# Reshaping a nanobody against a DjlA N-terminal domain protein

The target is a co-chaperone DjlA N-terminal domain-containing protein from Sorangium: MTDETQLSFPHLEISKLEAMVEIMFLAAYADGSVNEAERDELAGHVAAMSVGRIGADVVETLIAIIERSVREEGRRGRFAALRARLPDVRMREAAIELAVRLVAADGVIHESEHALLVEAAEALEVPIAFKGRVAPGSAR

The starting binder is a 116-residue nanobody: QVQLVESGGGLVRTGGSLRLSCAASGSTDDILFMKWYRQAPGLQREWIATISYSGFVDYASSVEGRFTGSRENEETVYLYLNNLEPEDTAVYYCEVLDLRDRRDYWGQGTQVTVSS

Modelled complex:
């Protein structure tokens, strides 16, 4: 995996935590599901980001709730709403970076995931720093 | 350092409806989830619904389709109980986990009684 500077927000506000998890979830949900490995990795990123303050059980609960909301209401307009919930550009950049790490296993992002990351980054007004390959089709 | 007060319970007939409220006070800055539980006499406490900070809701299968949770603001949630059955008779509790001190806080509960 990449040996990057640890993204750390030890005092992350609860409203921002939910928004950041939603961004990562939406990126992974590009093909209509988020598998167990992606859920575990997302929880790992949140634990590292919060310096252990936010446990896996909290993240798993957030993912379940967000997934239910997306299934019932769709994802249209969510990134624009998330931009408003994260006024700090550093948090938006971190969310996109973590989303890239989540979906870019082995330096490869599938076309559907890449399209969502581009949409997310544009709506969140931040760049994508992904230099790997984009594979055709949907993840898994 | 969080106090929770439930209200809205009462006696209703089978098929009736109630709205329960839970209001949090005190140090409410780190409340991500406000959860509803219930406990019938002689039974273990049963999780009913979890309501996130943004108002997303997840439900136990036993109440799905009949109960609706909502969040009015950071400190207040509702649970709408519809199509009530005698099996829904229980004390209903609100619970939060304060992520700052990692302690669970519970309200006193509100009694719901559903008559035949």
């Amino acid at each position: 995996m990449t040996d990057e500077t640890q993204l750390s927000f030890p005092h992350l506000e609860i409203s921002k935590l939910e928004a950041m998890v939603e961004i990562m979830f939406l990126a992974a949900y590009a093909d209509g599901s988020v598998n167990e490995a992606e859920r575990d990795e997302l929880a790992g990123h949140v634990a590292a980001m919060s310096v252990g303050r936010i446990g896996a059980d909290v993240v798993e609960t957030l993912i379940a709730i967000i997934e239910r909301s997306v299934r019932e209401e769709g994802r249209r307009g969510r990134f624009a709403a998330l931009r408003a919930r994260l006024p700090d550009v550093r948090m938006r950049e971190a969310a996109i970076e973590l989303a890239v790490r989540l979906v870019a296993a082995d330096g490869v992002i599938h076309e559907s995931e890449h399209a969502l990351l581009v949409e997310a980054a544009e709506a969140l007004e931040v760049p994508i720093a992904f230099k790997g390959r984009v594979a055709p089709g949907s993840a898994r | 350092q969080v106090q929770l007060v439930e209200s809205g319970g009462g006696l209703v007939r089978t098929g009736g409806s109630l709205r329960l409220s839970c209001a949090a006070s005190g140090s409410t800055d780190d409340i991500l989830f406000m959860k509803w539980y219930r406990q019938a006499p002689g039974l273990q406490r049963e999780w009913i619904a979890t309501i996130s900070y943004s108002g997303f809701v997840d439900y136990a299968s036993s109440v799905e389709g009949r109960f609706t949770g909502s969040r009015e603001n950071e400190e207040t949630v509702y649970l709408y109980l519809n199509n009530l059955e005698p099996e829904d008779t229980a004390v209903y509790y609100c619970e939060v986990l304060d992520l700052r001190d990692r302690r669970d806080y519970w309200g006193q509960g509100t009694q719901v009684t559903v008559s035949s």

The site is mostly helical. Target Ile14, Val58, Leu62 and Ile65 offer a hydrophobic surface, bordered by charged residues such as Glu18, Arg68 and Arg85. The nanobody covers it with Leu32 and Phe33 from CDR1, much of CDR2, and Leu99 from CDR3. Numbering runs sequentially along each chain, without an antibody scheme.

All structures and binding effects here are computed, and none has been tested in the lab. Each step makes substitutions in the reference, the best nanobody so far, and is compared with it.

## Step 1: Tyr53Lys

Applied to the starting design, Tyr53Lys is predicted to disfavor binding. In CDR2, Tyr53 rests against target Ile14 and Ser15 and makes a backbone hydrogen bond to target Glu18. Lysine keeps the packing but loses that bond, and binder Ser54 loses its bond to target Arg85. A positive charge near a glutamate looks attractive, but no salt bridge forms. Tyrosine stays.

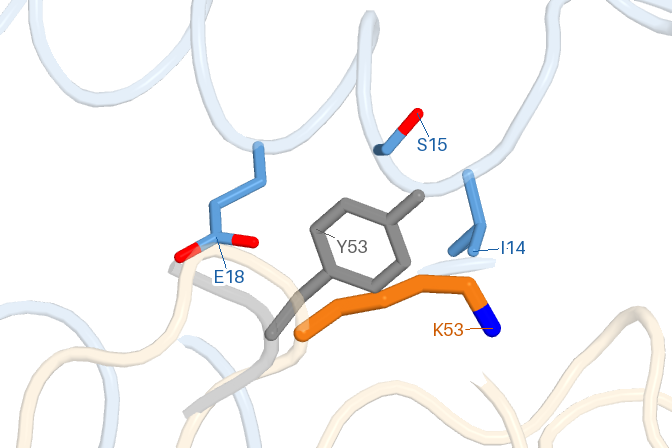
Tyr53Lys beside target Ile14, Ser15 and Glu18, with the old side chain in gray, the new one in orange and target residues in blue. Dashes in these pictures mark polar contacts in a single prediction; a bond that most other predictions lack is treated as absent in the text.

## Step 2: Val57Met

The predicted effect of Val57Met is weaker binding. This CDR2 valine only grazes target Ile65 and Arg68, and methionine merely brushes Arg68. Elsewhere, binder Tyr53 slips off target Ile14 while Leu32 and Phe56 of the binder gain contacts. These mixed changes offer no clear explanation, and valine is retained.

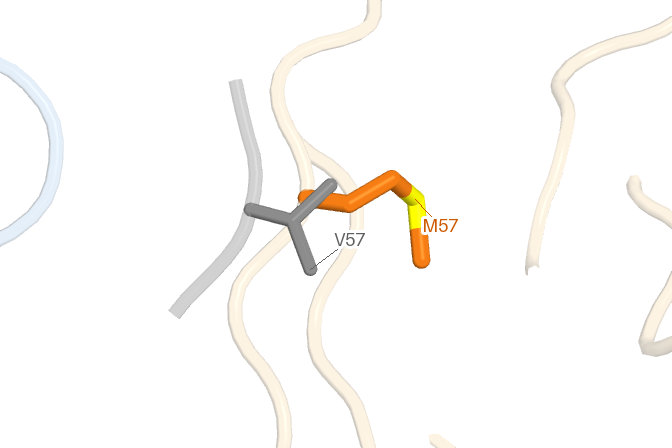
Val57Met, with no target residue close enough to be drawn.

## Step 3: Ser52Asn/Ser54Met

The Ser52Asn/Ser54Met variant is expected to bind much less avidly than the reference. Both CDR2 serines hydrogen-bond to target Glu18, and Ser54 also bonds to target Arg85. With both replaced, the complex cannot be modeled reliably. Larger side chains may disrupt this compact polar arrangement, though neither substitution can be blamed individually. Both are dropped.

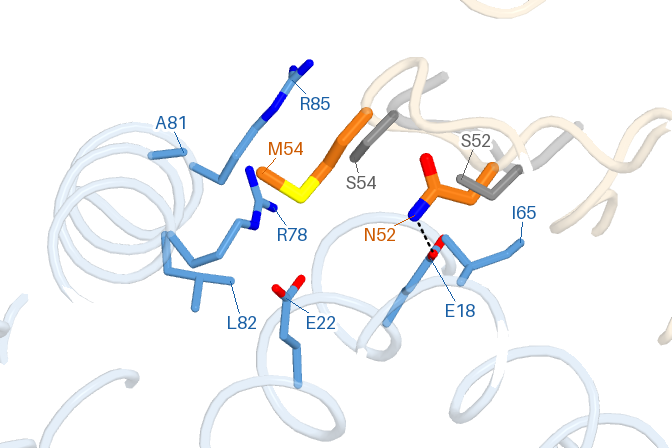
Ser52Asn/Ser54Met among target residues including Glu18, Ile65 and Arg85.

## Step 4: Leu99Lys

Leu99Lys is predicted to strongly disfavor binding. The CDR3 leucine lies against target Ile14, and the lysine variant finds no dependable binding position. Putting a charge on a hydrophobic contact probably costs hydration with little in return. Leucine stays.

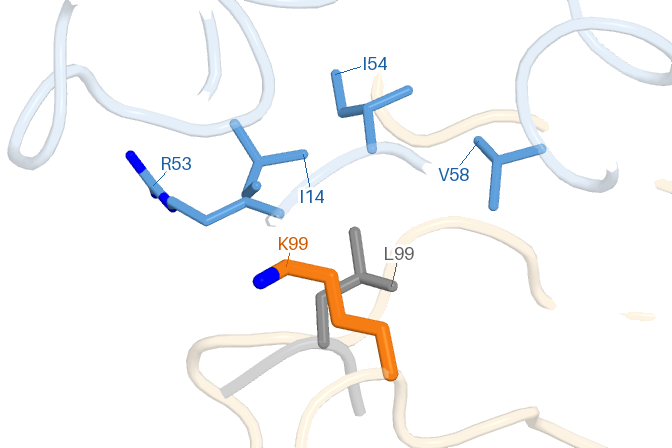
Leu99Lys near target Ile14, Arg53, Ile54 and Val58.

## Step 5: Ser54Val

The computed effect of Ser54Val is much weaker binding. Serine bonds to target Glu18 through both backbone and side chain, and also to target Arg85. Valine only leans on Arg85, and binder Asp58 loses its salt bridge to target Arg68. This single substitution suggests that a small hydroxyl suits this charged spot far better than a branched hydrocarbon. Serine remains.

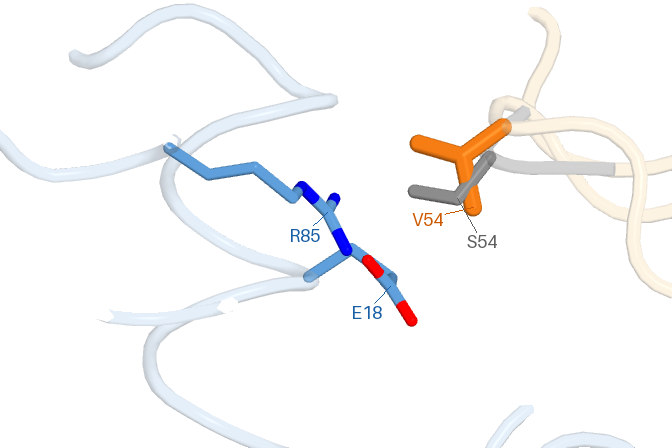
Ser54Val beside target Glu18 and Arg85.

## Step 6: Tyr53Gln/Phe56Thr

The Tyr53Gln/Phe56Thr variant is predicted to bind more avidly than the reference. Glutamine preserves tyrosine's contacts with target Ile14 and Ser15, along with the backbone bond to Glu18. Threonine keeps target Ile65 and Ser69 but gives up phenylalanine's contacts with Glu22 and Ile66.

Binder Leu32 now reaches target Glu18, while binder Thr50 eases off target Ile65 and binder Ser54 loses its bond to target Arg85. Shedding two rings may let CDR2 settle more comfortably, but the contacts do not show why, or which substitution helps. The pair is carried into the new reference.

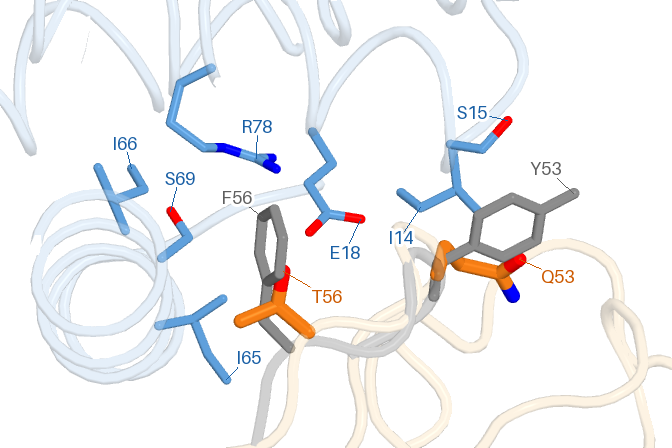
Tyr53Gln/Phe56Thr with target residues including Ile14, Glu18, Ile65 and Ser69.

## Step 7: Thr50Trp

Applied to the new reference, Thr50Trp is expected to strongly disfavor binding. Thr50 in CDR2 sits at the edge of contact with target Thr61 and Ile65. Tryptophan leaves the docking uncertain, perhaps because the gap beside this helix is too narrow for its rings. Threonine stays.

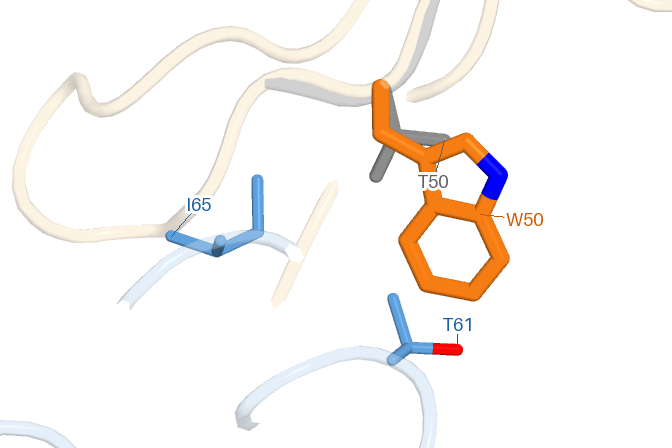
Thr50Trp laid onto the reference pose, near target Thr61 and Ile65.

## Step 8: Thr50Phe/Leu97Pro

The predicted effect of Thr50Phe/Leu97Pro is much weaker binding. Binder Leu97, in CDR3, only skims target Asp57 and Val58, and binder Thr50 is similarly peripheral, yet no convincing complex emerges. The phenyl ring may crowd the helix, as suspected for tryptophan, or proline may distort CDR3. Neither is kept.

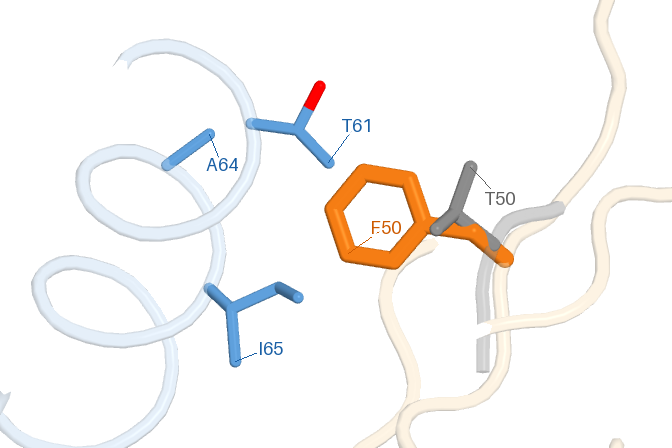
The Thr50Phe substitution near target Thr61, Ala64 and Ile65.

## Step 9: Asp30Asn/Thr56His

The Asp30Asn/Thr56His variant is expected to bind far less avidly than the reference. In the reference, Asp30 of CDR1 forms a salt bridge with target Arg53, and binder Thr56 contacts target Ile65 and Ser69. The variant has no reliable pose, so this step alone cannot say which change matters. The pair is set aside.

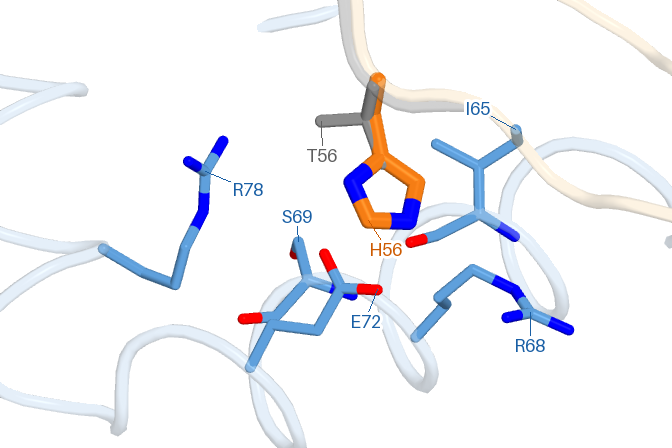
Thr56His laid onto the reference pose, with target residues including Ile65, Arg68 and Ser69.

## Step 10: Asp30Asn

On its own, Asp30Asn is predicted to be binding-neutral. The salt bridge to target Arg53 becomes a hydrogen bond, which seems to serve about as well. That points to histidine, alone or in combination, as the problem in the previous step. Size is an incomplete explanation, since phenylalanine fit there in the starting design. With no gain, Asp30 stays.

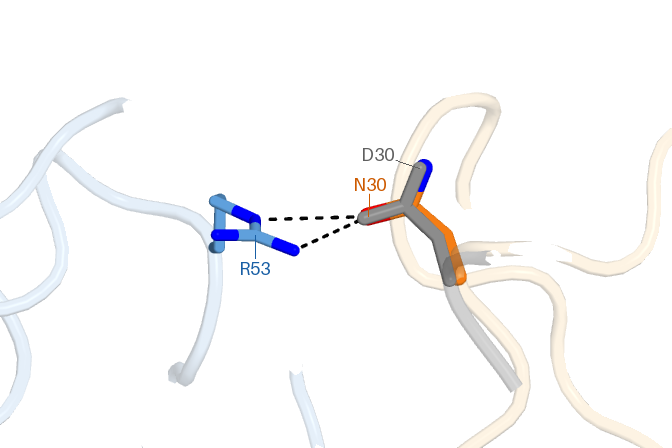
Asp30Asn beside target Arg53.

## Step 11: Leu32Ala/Ser54Arg

The expected effect of Leu32Ala/Ser54Arg is much weaker binding. Leu32 in CDR1 touches target Ile14, Glu18 and Leu62, while binder Ser54 bonds to Glu18. The variant cannot be placed with confidence. Alanine would remove hydrophobic contact, and arginine would bring bulk and positive charge close to target Arg85. Either could be responsible, and both are discarded.

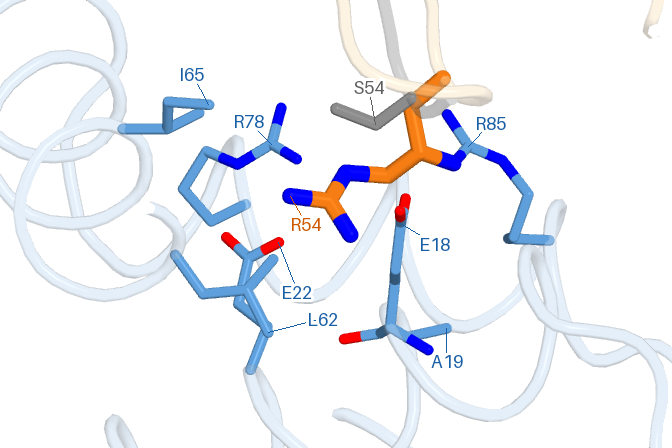
The Ser54Arg substitution among target residues including Glu18, Glu22, Arg78 and Arg85.

## Step 12: Ser52Pro/Asp58Phe

The Ser52Pro/Asp58Phe variant is predicted to bind far less avidly than the reference. Proline cannot make serine's hydrogen bond to target Glu18, and phenylalanine cannot make aspartate's salt bridge to target Arg68. No trustworthy pose results. The cause could be either lost CDR2 interaction or proline's constraint on the loop, and the reference stands.

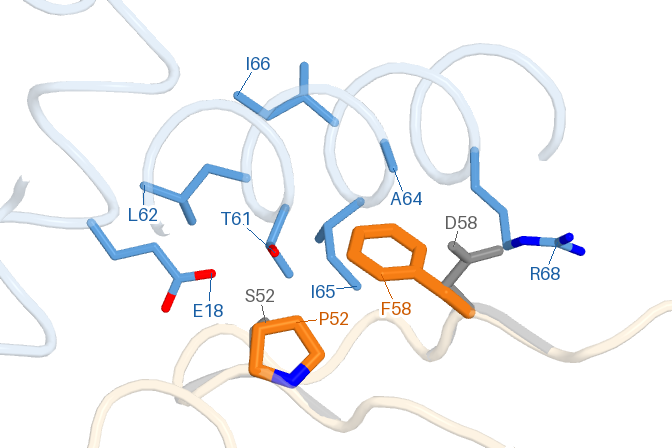
Ser52Pro/Asp58Phe laid onto the reference pose, with target residues including Glu18, Ile65 and Arg68.

## Step 13: Phe33Ser

Applied to the reference, Phe33Ser is predicted to strongly disfavor binding. The CDR1 ring spreads across target Val58, Thr61 and Leu62, and without it the docking becomes uncertain. Serine is probably too small and polar to cover this face of the helix. Phenylalanine stays.

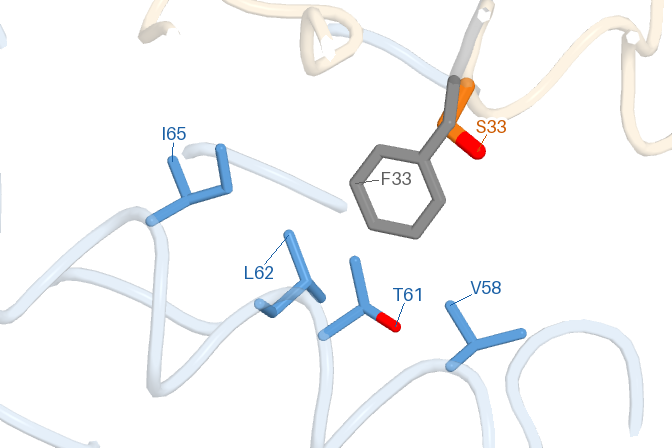
Phe33Ser laid onto the reference pose, facing target Val58, Thr61, Leu62 and Ile65.

## Step 14: Thr56Leu

The computed effect of Thr56Leu is stronger binding. Leucine keeps threonine's contacts with target Ile65 and Ser69 and extends to Arg78. The binder's Phe33 and Thr50 also settle against target Ile65, and its Ser54 against target Arg85. A longer aliphatic side chain appears to fill this space well, without the rigid ring of phenylalanine or histidine. Leu56 joins Gln53 in the reference.

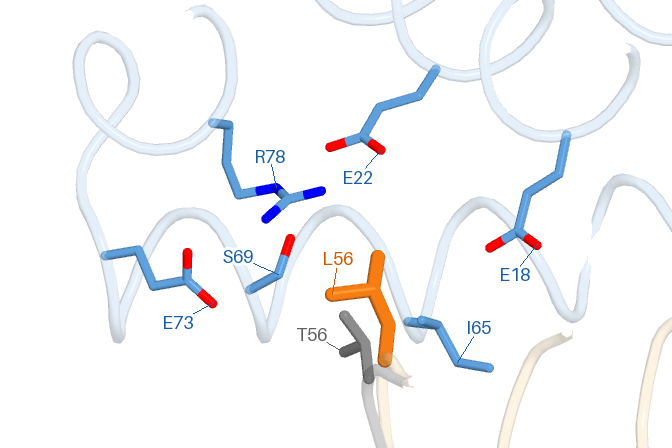
Thr56Leu with target residues including Ile65, Ser69 and Arg78.

## Step 15: Phe33Tyr/Ser52Ala

The Phe33Tyr/Ser52Ala variant is expected to bind about as well as the reference. Tyrosine holds target Val58 and Thr61 but loses Leu62 and Ile65, and alanine gives up the hydrogen bond to target Glu18. Binder Gln53 leaves target Ile14, while binder Asp58 gains contact with target Ala64 and Ile65, perhaps compensating. The Ser52 hydroxyl thus seems dispensable, at least in this pairing. The reference is unchanged.

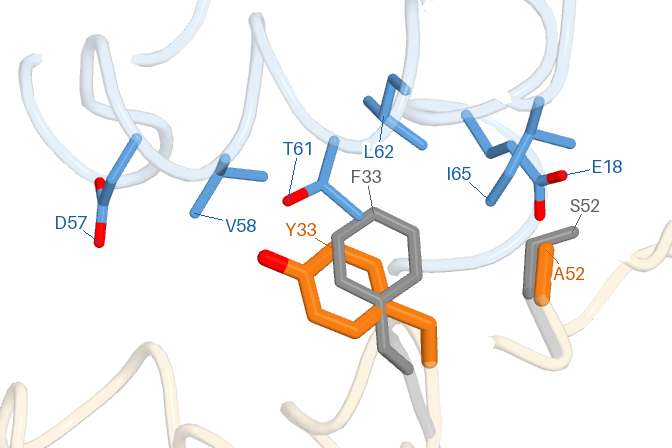
Phe33Tyr/Ser52Ala with target residues including Glu18, Val58, Thr61 and Leu62.

## Step 16: Ile31Asp/Leu99Ile

Together, Ile31Asp/Leu99Ile are expected to strongly disfavor binding. Ile31 in CDR1 lightly touches target Ile14, whereas aspartate makes no lasting contact. In CDR3, isoleucine meets target Arg53 in place of leucine's partner, Ile14. Both changes uncover the same hydrophobic residue, a plausible cause, though their shares cannot be separated. Neither is adopted.

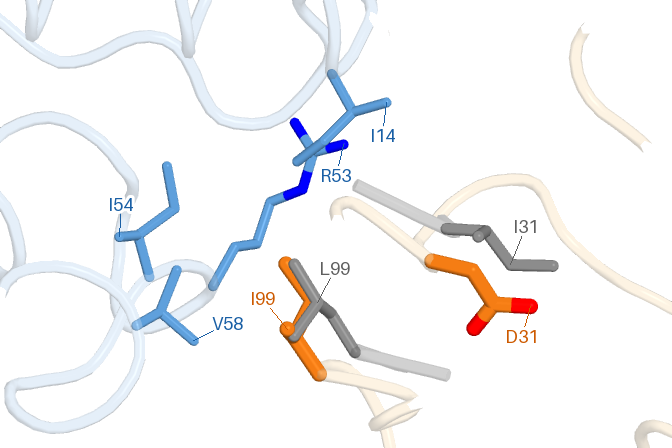
Ile31Asp/Leu99Ile near target Ile14, Arg53, Ile54 and Val58.

## Step 17: Asp29Glu/Gln53Pro

The predicted effect of Asp29Glu/Gln53Pro is much weaker binding. Binder position 29, in CDR1, only grazes target Ile14 with either acid. Proline retains target Ser15 but loses Ile14 and the backbone bond to Glu18, and binder Leu32 also leaves Glu18. Lacking a backbone NH to donate, proline is the likelier cause, though it is not tested alone. The reference stands.

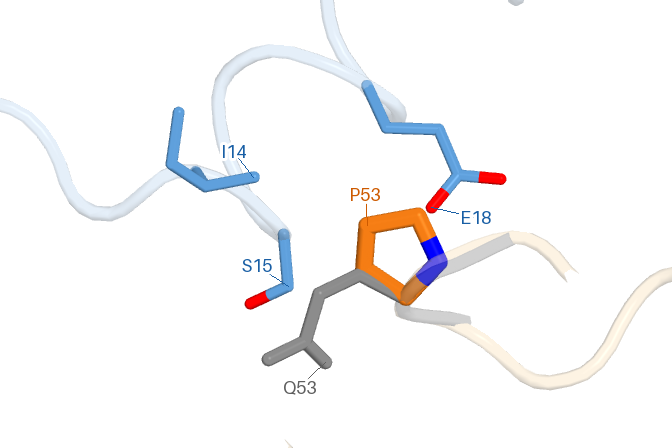
The Gln53Pro substitution beside target Ile14, Ser15 and Glu18.

## Step 18: Ser52Val

The Ser52Val variant is predicted to bind less avidly than the reference. Valine trades the hydrogen bond to target Glu18 for packing against Glu18 and Ile65. Binder Gln53 loses target Ile14 and its backbone bond to Glu18, binder Phe33 loses target Ile65, and the framework's Glu64 comes near the like-charged target Glu72. Since alanine was tolerated alongside Tyr33, valine's bulk probably matters more than the missing hydroxyl. Serine stays.

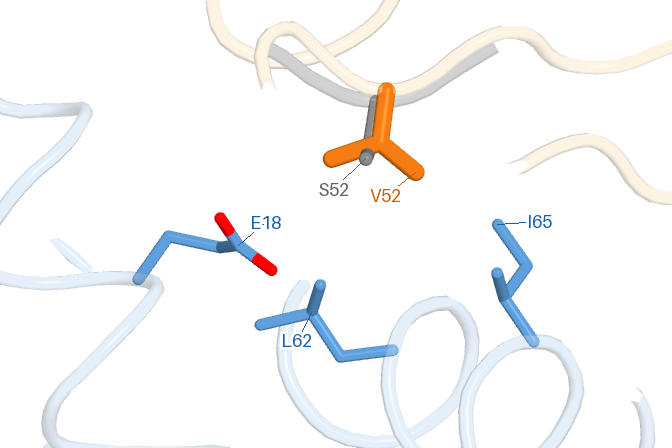
Ser52Val beside target Glu18, Leu62 and Ile65.

## The final design

The best design overall comes from step 14 and differs from the start by Tyr53Gln/Phe56Leu. It has a confidently modeled interface and is predicted to bind far better than the starting nanobody.

Its sequence is: QVQLVESGGGLVRTGGSLRLSCAASGSTDDILFMKWYRQAPGLQREWIATISQSGLVDYASSVEGRFTGSRENEETVYLYLNNLEPEDTAVYYCEVLDLRDRRDYWGQGTQVTVSS

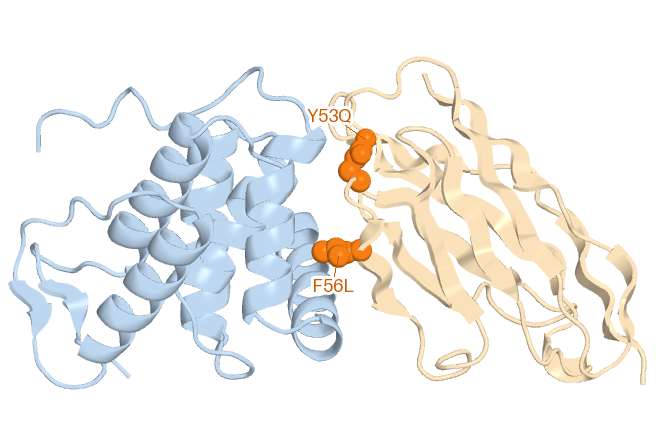
The final complex, with the target in pale blue, the binder in pale orange and the side chains that differ from the start as orange spheres.

## What this target wants

The predictions favor hydrophobic cover for the target's Ile14 and its Val58–Ile65 helix face. Binder Leu32 and Leu99 cover the former, and an aromatic ring at binder position 33 covers the latter. Leucine is the best residue tried at binder position 56, where it spans target Ile65, Ser69 and Arg78.

Around target Glu18, they favor a compact CDR2: a small residue at 52, serine at 54, and a residue at 53 that preserves the backbone hydrogen bond, as glutamine does. Binder Asp58 and Glu64 pair with target Arg68, although neither is tested alone. At binder position 30, aspartate and asparagine serve about equally against target Arg53.

On the binder, the models argue against bulky rings at 50, larger side chains at 52 and 54, serine at 33, lysine at 53 or 99, and methionine at 57. Histidine at 56 and proline in the binding loops also look risky, though that evidence comes only from paired substitutions.